The target is a barstar (barnase inhibitor) domain-containing protein from Actinomycetes.

Target sequence: MPTPDALPRWLDLRDGPAPAGDRTVGGQACRTRAGLFAEFARALAFPAHFGANWDAFADCLRDAVQADPVLTVAHAEDLLVAEPHHLPVLLDIVSVLAQTTAPVTLILHAVPPSTQLVARLHAALPR

Starting nanobody, numbered sequentially rather than by an antibody scheme: QVQLVESGGGMVQPGGSLRLSCAASGFTFRFAWMSWVRRAPGKGPEWVSTIGAFDGNTNYADSVKGRFTISRDNAKNTLYLQMNSLKPEDTALYYCAARDFITREDHWGQGTQVTVSS

A model of the two together, with the target as the first chain:
């Protein structure tokens, strides 16, 4: 039987640095919800009128992944570490988009060891 | 088949309270933006309140702020509107509306009547 520790196919955790690029989300800027909204808006070119809430974020992300379905996060160990209760919301949104917009993939680049990040991901994933 | 069934309407005196419910079926309720819209006699539809799908963010028309509270129970697939300090101008047919996050399809209920009079 597959182990309960398997990550979903849309979530890819990688050791080491992310590729350089304007579209790469910097996890160090995403330690809080507010920072995450600003950084995703910058990296994925969300509209200027983007509201600062998860429903507006989901709407903008849905549009962004239609154009390019790969989401890349550098320094993912920092994602929402100051407000960890928001991580389940982020992953819920991506999981819904992954079910309806193929091939959506969230690629997380983290500095090893990734043990704490893996634990956070398993705890936050929809189930 | 999608259904939105409103209930809880009725007659109340000014200053009274009512709680409206909207039972949803036939779609994924938790992925929907949910709204209350009302239509007073001889008037067009007026948006009352909306609650989001992902973090429960709420918004209200100025005319109801501080008096009405929208909420949802995703386990029961039910939307609520708590109406306090009711005024005669709140008299209207109140509709439950849903917009699916992914498909962007709109769904409407049949409405429940609220009448506020002396």
């Amino acid at each position: 039987m597959p182990t309960p520790d398997a990550l979903p196919r849309w979530l890819d955790l990688r050791d080491g640095p992310a590729p350089a690029g304007d579209r790469t989300v910097g996890g160090q800027a995403c330690r809080t919800r507010a920072g995450l909204f600003a950084e995703f808006a910058r990296a994925l070119a969300f509209p200027a009128h983007f509201g600062a809430n998860w429903d507006a974020f989901a709407d903008c992300l849905r549009d962004a992944v239609q154009a390019d379905p790969v989401l890349t996060v550098a320094h993912a160990e920092d994602l929402l570490v100051a407000e960890p209760h928001h991580l389940p919301v982020l992953l819920d949104i991506v999981s819904v988009l992954a079910q309806t917009t193929a091939p959506v993939t969230l690629i997380l680049h983290a500095v090893p060891p990734s043990t704490q990040l893996v634990a956070r991901l398993h705890a936050a994933l929809p189930r | 088949q999608v259904q939105l069934v409103e209930s809880g309407g009725g007659m109340v005196q000014p200053g009274g309270s009512l709680r409206l419910s909207c039972a949803a079926s036939g779609f994924t309720f938790r992925f929907a933006w949910m709204s209350w819209v009302r239509r007073a006699p001889g008037k067009g539809p007026e948006w009352v309140s909306t609650i989001g799908a992902f973090d429960g963010n709420t918004n209200y028309a100025d005319s109801v702020k501080g008096r009405f509270t929208i909420s949802r129970d995703n386990a029961k697939n039910t939307l609520y509107l708590q109406m306090n300090s009711l005024k005669p101008e709140d008299t209207a047919l109140y509709y439950c509306a849903a917009r699916d996050f992914i498909t962007r399809e709109d769904h409407w209920g049949q409405g429940t009547q609220v009448t506020v009079s002396s």

Every structure and outcome below is a computed prediction, plausible but untested by experiment.

## F54D

The binder's Phe54, in CDR2, nestles against the target's Trp54, Asp55, Ala58 and Ile93, and its backbone hydrogen-bonds to that aspartate. What happens with F54D?

Predicted binding diminishes sharply, and the starting design remains the incumbent, the best so far. The mutant has no reliable placement on the target. Most likely, a small, charged side chain is a poor substitute for a ring in a largely hydrophobic patch, especially beside a target aspartate.

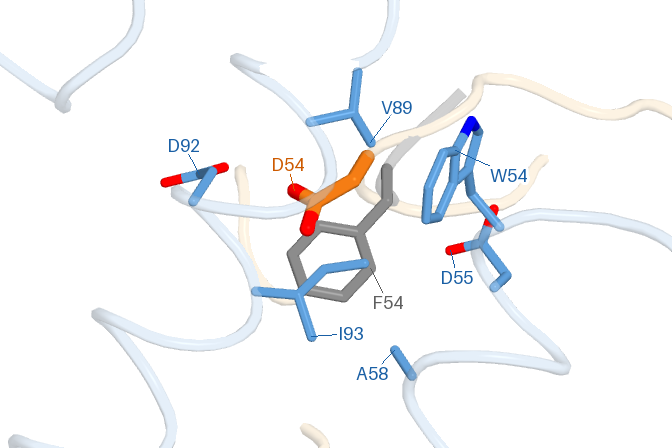
F54D overlaid on the earlier pose near target Trp54, Asp55, Ala58 and Ile93, with the old side chain gray, the new one orange and target residues blue. Each close-up shows one of several predicted models, with close polar atoms joined by dashes; only those that persist from model to model count as bonds in the text.

## F31V+A53R+N57T+F101W

In the binder, Phe31 touches target Val96, Ala53 makes a backbone hydrogen bond to target Asp55, Asn57 meets target Asn53, and Phe101 lies against target Ala58, Arg62, Val96 and Leu97. How does F31V+A53R+N57T+F101W compare?

It is predicted to leave binding about the same, so the incumbent stays. Arg53 forms salt bridges to target Asp55 and Asp59, Trp101 keeps the old contacts and hydrogen-bonds to Asp59, and Val31 still reaches Val96. However, Thr57 loses contact, and binder Trp33 gives up its hydrogen bond to target Asp55. Gains and losses may cancel.

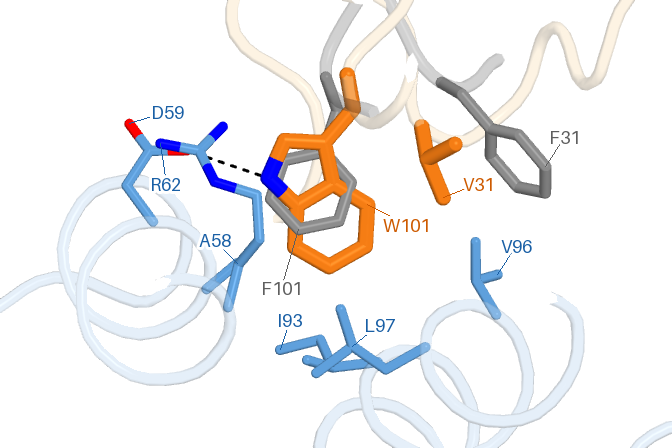
F101W and F31V with target Ala58, Asp59, Arg62, Val96 and Leu97.

## F31L

The binder's Phe31, in CDR1, rests on target Val96. What does F31L do?

This mutation is predicted to boost binding greatly, and the mutant becomes the incumbent. Leu31 touches the same valine, while binder Ile102 loses its contact with it. Leucine may fit this spot more comfortably than a rigid ring, but the contacts alone do not explain so large a gain.

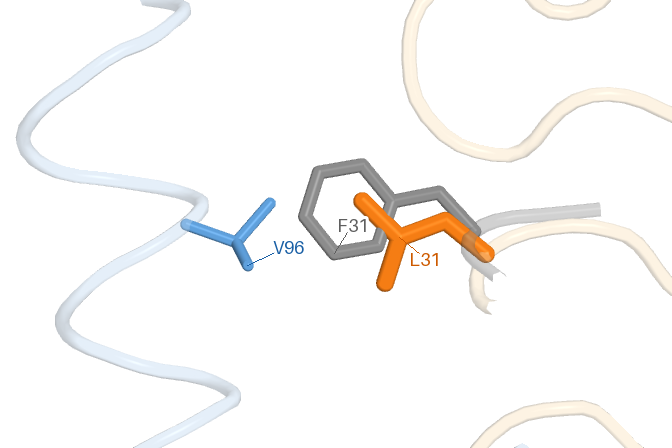
F31L beside target Val96.

## R104Y

In CDR3, the binder's Arg104 forms a salt bridge with target Asp63 but also leans on the positively charged target Arg62. How does R104Y shift that balance?

Predicted binding hardly moves, and the mutation is set aside. Tyr104 stays against Arg62 and hydrogen-bonds to target Asp59, while binder Ile102 gains contacts with target Arg62 and Val96. These additions and the relief of charge repulsion may just offset the lost salt bridge.

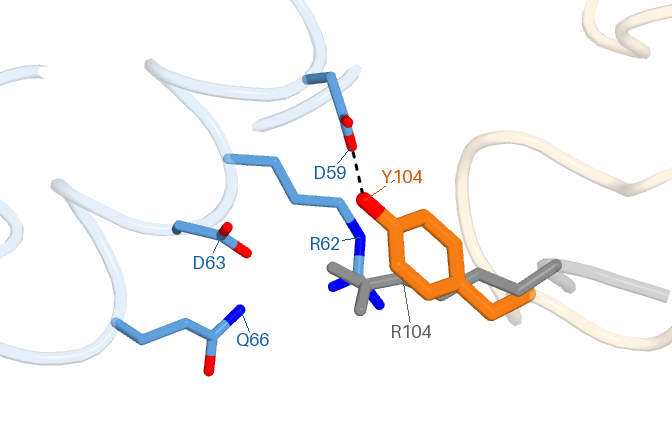
R104Y among target Asp59, Arg62, Asp63 and Gln66.

## E105L

The next binder residue, Glu105, makes no lasting contact with the target. Does E105L matter?

Binding is predicted to stay much as it is, and Glu105 is retained. Leucine does not engage the target either, which probably explains why removing the charge has so little effect.

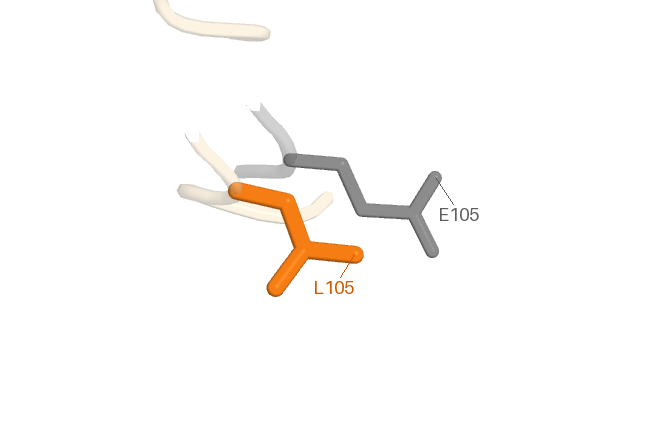
E105L, with no target residue close enough to draw.

## F101Q

The binder's Phe101, in CDR3, sits against target Ala58, Arg62, Val96 and Leu97, with a backbone hydrogen bond to Arg62. What follows from F101Q?

The mutation is predicted to diminish binding severely and is dropped. No dependable bound arrangement emerges. Polar, flexible glutamine presumably cannot cover this hydrophobic surface as a ring does, whereas tryptophan preserves these contacts in the earlier combination.

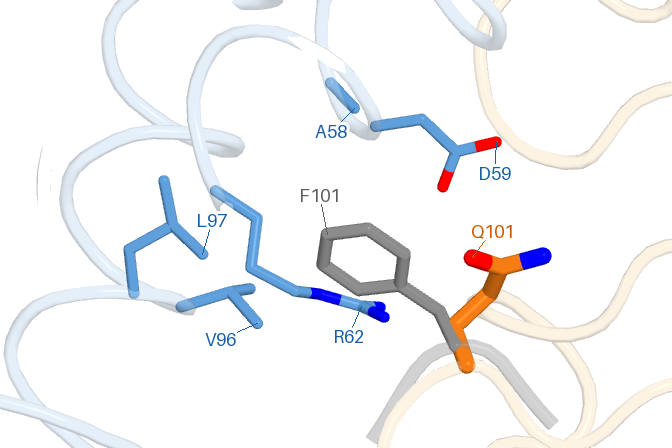
F101Q overlaid on the earlier pose, with target Ala58, Arg62, Val96 and Leu97.

## D55L

The binder's Asp55, in CDR2, touches target Trp54 and hydrogen-bonds to its backbone, while its own backbone bonds to target Asp55. What if D55L makes this position hydrophobic?

There is little change in predicted binding, so the aspartate stays. Leu55 lies against target Trp54 and Val89. Elsewhere, binder Ile102 gains contacts with target Arg62 and Val96, and binder Arg104 pairs with target Asp59. The new interactions appear to make up for the lost hydrogen bonds.

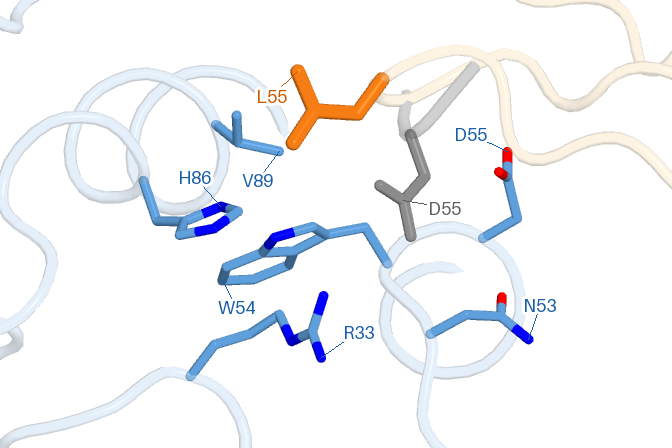
D55L near target Arg33, Trp54, Asp55 and Val89.

## R30M

The binder's Arg30, in CDR1, forms a salt bridge with target Asp92. How does R30M, with its long but neutral side chain, fare?

It is predicted to diminish binding greatly, and Arg30 is kept. Methionine finds no stable partner on the target, suggesting that length is of little use here without the positive charge.

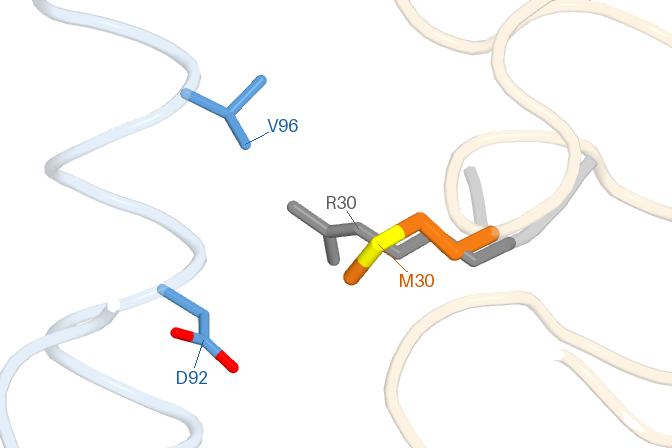
R30M with target Asp92 and Val96.

## D55S+N57D+F101R+R104A

Binder Asp55 contacts target Trp54 and Asp55, and binder Asn57 grazes target Asn53. In CDR3, Phe101 covers the patch around target Leu97, and Arg104 meets target Arg62 and Asp63. What comes of D55S+N57D+F101R+R104A?

Predicted binding diminishes steeply, and the incumbent stands. This mutant cannot be placed on the target with any certainty. Losing the ring at 101 is a plausible cause, given F101Q, but the four effects cannot be separated.

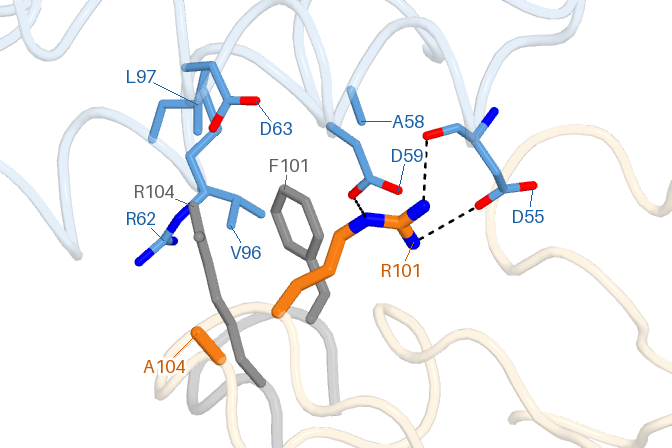
F101R and R104A with target Ala58, Arg62, Asp63, Val96 and Leu97.

## D55E

Binder Asp55 hydrogen-bonds with the target's Trp54 and Asp55. Does D55E, which extends the same charge by one carbon, make a difference?

The prediction is for essentially unchanged binding, so the mutation is not adopted. Glu55 keeps the old contacts, touches target Asn53 and forms a salt bridge with target Arg33. The backbones of binder Gly56 and Asn57 also bond to target Asp55. The cost of ordering and desolvating these groups may absorb the benefit.

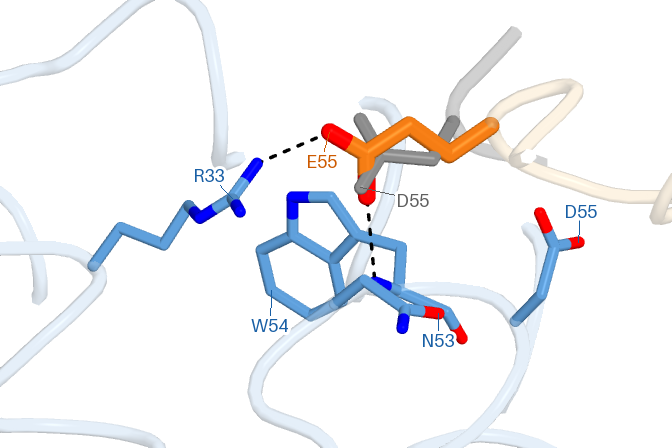
D55E with target Arg33, Asn53, Trp54 and Asp55.

## R104L

Binder Arg104 lies against target Arg62 and pairs with target Asp63. What happens when R104L leaves it no polar group?

Predicted binding holds roughly level, and the incumbent is unchanged. Leu104 still touches Arg62, and binder Ile102 regains target Val96. As with tyrosine, losing an attraction and a repulsion together may be an even trade.

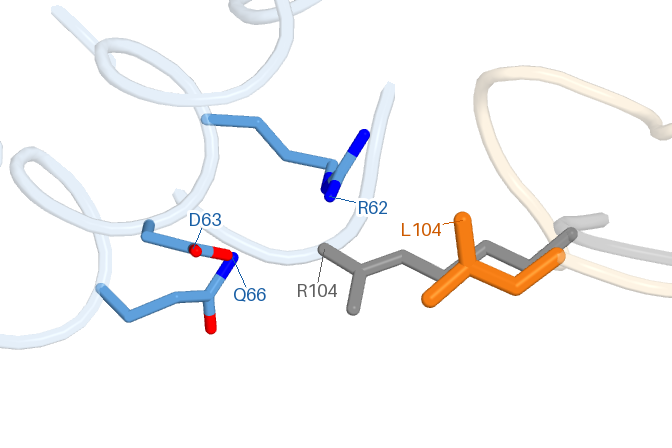
R104L beside target Arg62, Asp63 and Gln66.

## A53Y

The binder's Ala53, in CDR2, engages the target only through a backbone hydrogen bond to its Asp55. What is the effect of a much larger side chain, in A53Y?

The mutation is predicted to boost binding, and it joins F31L in the incumbent. Tyr53 keeps the backbone bond, rests on target Asp55 and hydrogen-bonds to target Asp59. Binder Gly56 and Asn57 gain backbone bonds to target Asp55, and Asn57 also bonds to target Asn53. The benefit may come from both the tyrosine and a better-seated loop.

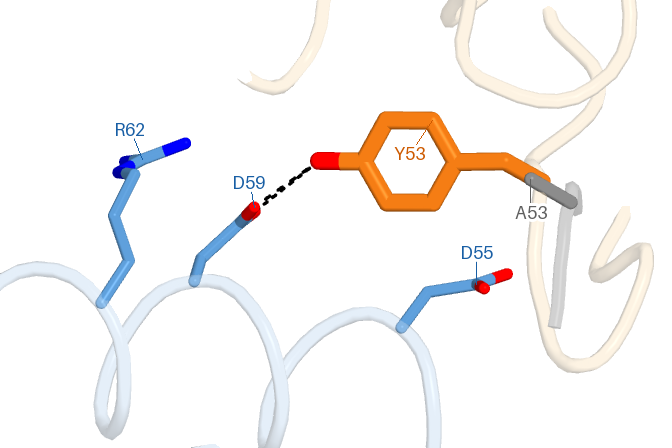
A53Y with target Asp55, Asp59 and Arg62.

## L31F+Y53M+D55E+R104G

In the binder, Leu31 touches target Val96, Tyr53 bonds to target Asp55 and Asp59, Asp55 meets target Trp54, and Arg104 pairs with target Asp63. Where does L31F+Y53M+D55E+R104G land?

Together these mutations are predicted to diminish binding, and none is kept. Phe31 touches target Asp92, Ile93 and Val96, and Glu55 pairs with target Arg33, but Met53 lacks the bond to Asp59 and Gly104 loses contact. Undoing two earlier gains is a likely explanation, though no single mutation can be blamed.

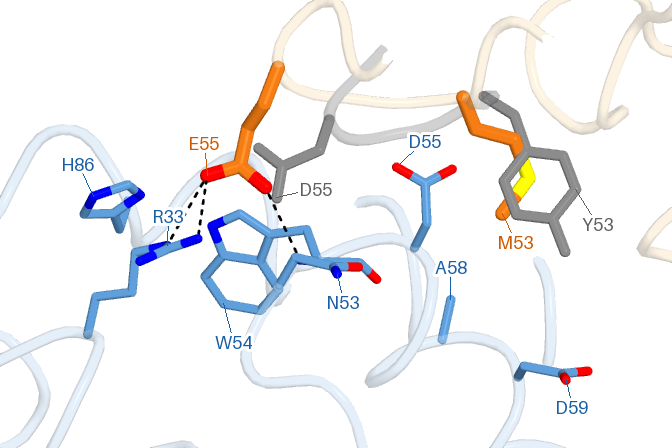
D55E and Y53M near target Arg33, Trp54, Asp55 and Asp59.

## R30F

Binder Arg30 still holds its salt bridge to target Asp92. What does an aromatic ring do there, in R30F?

It diminishes predicted binding by a wide margin, so arginine stays. Phe30 makes no persistent contact, and CDR2 loses hydrogen bonds to target Asn53 and Asp55. Together with R30M, this points to the charge pair as an anchor.

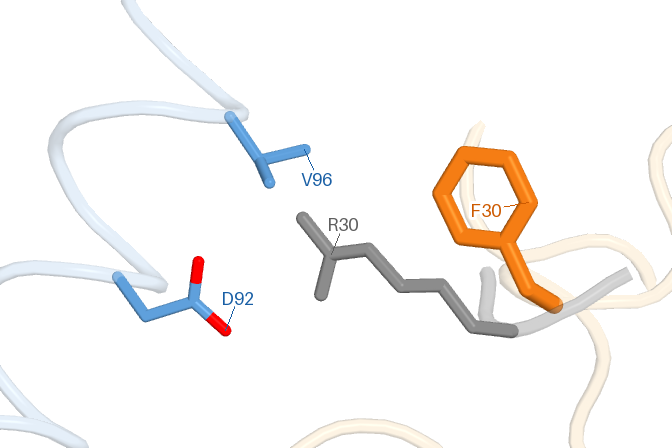
R30F with target Asp92 and Val96.

## W33V+Y53A+F54W+N57R

The binder's Trp33, in CDR1, and Tyr53 both rest on target Asp55, and Tyr53 also bonds to target Asp59. Binder Phe54 touches target Ala58, Asp92 and Ile93, while binder Asn57 bonds to target Asn53 and Asp55. How does W33V+Y53A+F54W+N57R perform?

The combination is predicted to boost binding and becomes the incumbent. The binder's new Trp54 reaches target Ala58, Val89, Ile93 and Val96 and hydrogen-bonds to Asp92. Val33 still touches target Asp55, Ala53 keeps only its backbone bond, and Arg57 lies against target Asn53. The loops may fit better as a whole, even without the tyrosine, but the credit belongs to the set.

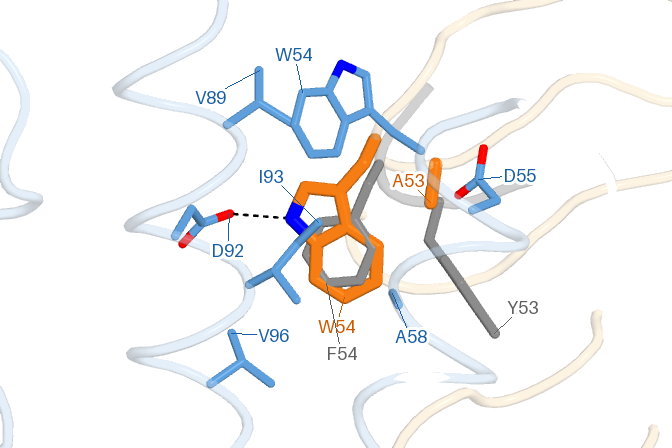
F54W and Y53A with target Asp55, Ala58, Val89, Asp92, Ile93 and Val96.

## W54F

Binder Trp54 now spans target Ala58, Val89, Ile93 and Val96 and bonds to target Asp92. What does reverting it alone, with W54F, reveal?

Binding is predicted to remain about the same, and tryptophan stays. Phe54 loses Val89 and the hydrogen bond to Asp92, yet touches target Trp54, Ala58, Asp92, Ile93 and Val96. Either ring seems sufficient, so tryptophan alone is unlikely to explain the preceding gain.

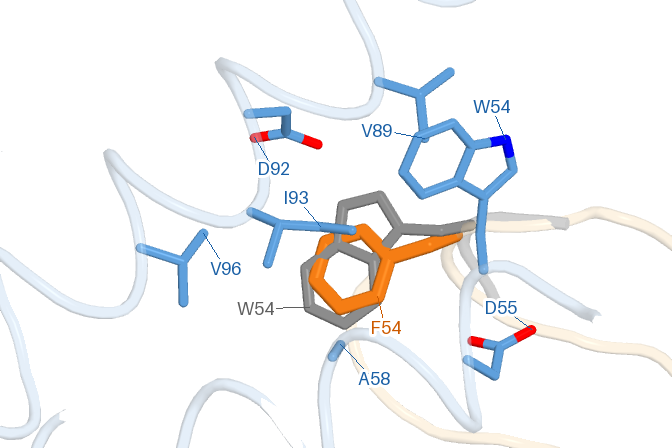
W54F among target Trp54, Ala58, Val89, Asp92, Ile93 and Val96.

## L31Y+W54F+R57S+E105R

In the binder, Leu31 touches target Val96, Trp54 covers the patch around target Ile93, Arg57 meets target Asn53, and Glu105 has no regular partner. What results from L31Y+W54F+R57S+E105R?

Predicted binding diminishes, and the incumbent holds. Tyr31 touches Val96 and hydrogen-bonds to target Asp92, Phe54 stays on its patch, and neither Ser57 nor Arg105 engages the target. Since W54F and a different mutation at 105 are each neutral alone, suspicion falls on positions 31 and 57, though neither is isolated here.

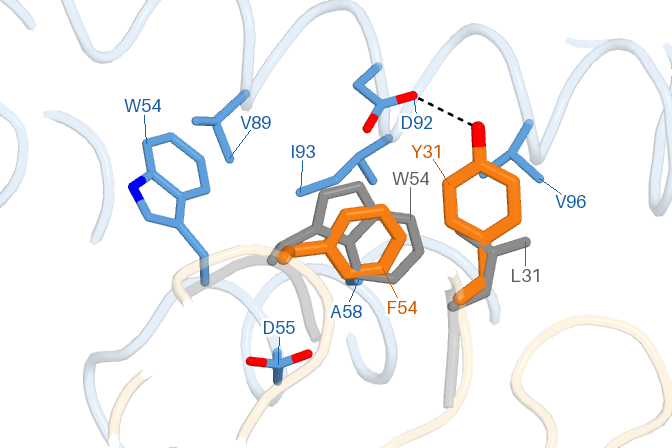
W54F and L31Y with target Trp54, Ala58, Asp92, Ile93 and Val96.

## The best design and what the target wants

The best design carries F31L+W33V+F54W+N57R and is predicted to bind far better than the start, with a confidently modelled interface.

Its sequence: QVQLVESGGGMVQPGGSLRLSCAASGFTFRLAVMSWVRRAPGKGPEWVSTIGAWDGRTNYADSVKGRFTISRDNAKNTLYLQMNSLKPEDTALYYCAARDFITREDHWGQGTQVTVSS

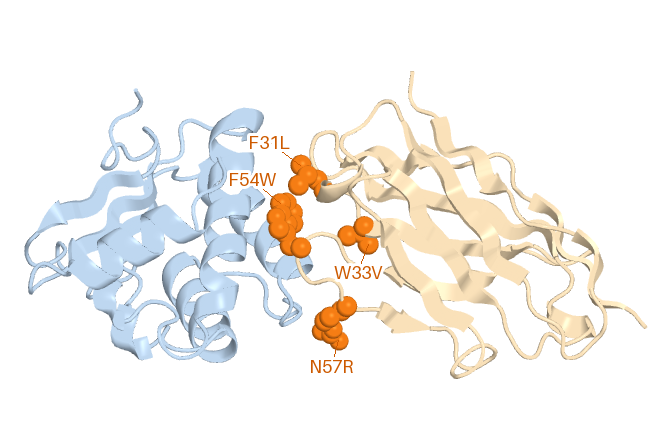
The whole final complex, with the target pale blue, the binder pale orange and side chains that differ from the start as orange spheres.

The predictions favor a binder with three anchors: arginine at 30 to pair with target Asp92, an aromatic ring at 54 against target Ala58 and Ile93, and another at 101 against target Ala58, Arg62, Val96 and Leu97. Phenylalanine and tryptophan both serve at 54, while tryptophan at 101 is seen only in combination. At binder position 31, beside target Val96, leucine is strongly preferred to phenylalanine.

Around this core, CDR2 makes backbone hydrogen bonds to target Asp55, and side chains have more freedom. Binder positions 55, 104 and 105 accept quite different residues with little predicted effect. Tyrosine at 53 helps in one setting, though the best design has alanine there, alongside Val33 and Arg57, whose separate contributions are unknown.

The predictions argue against replacing Arg30 with a hydrophobic residue or trading either ring for a polar or charged side chain. They also caution against choosing a mutant just for its extra hydrogen bonds or salt bridges, which often leave predicted binding where it is.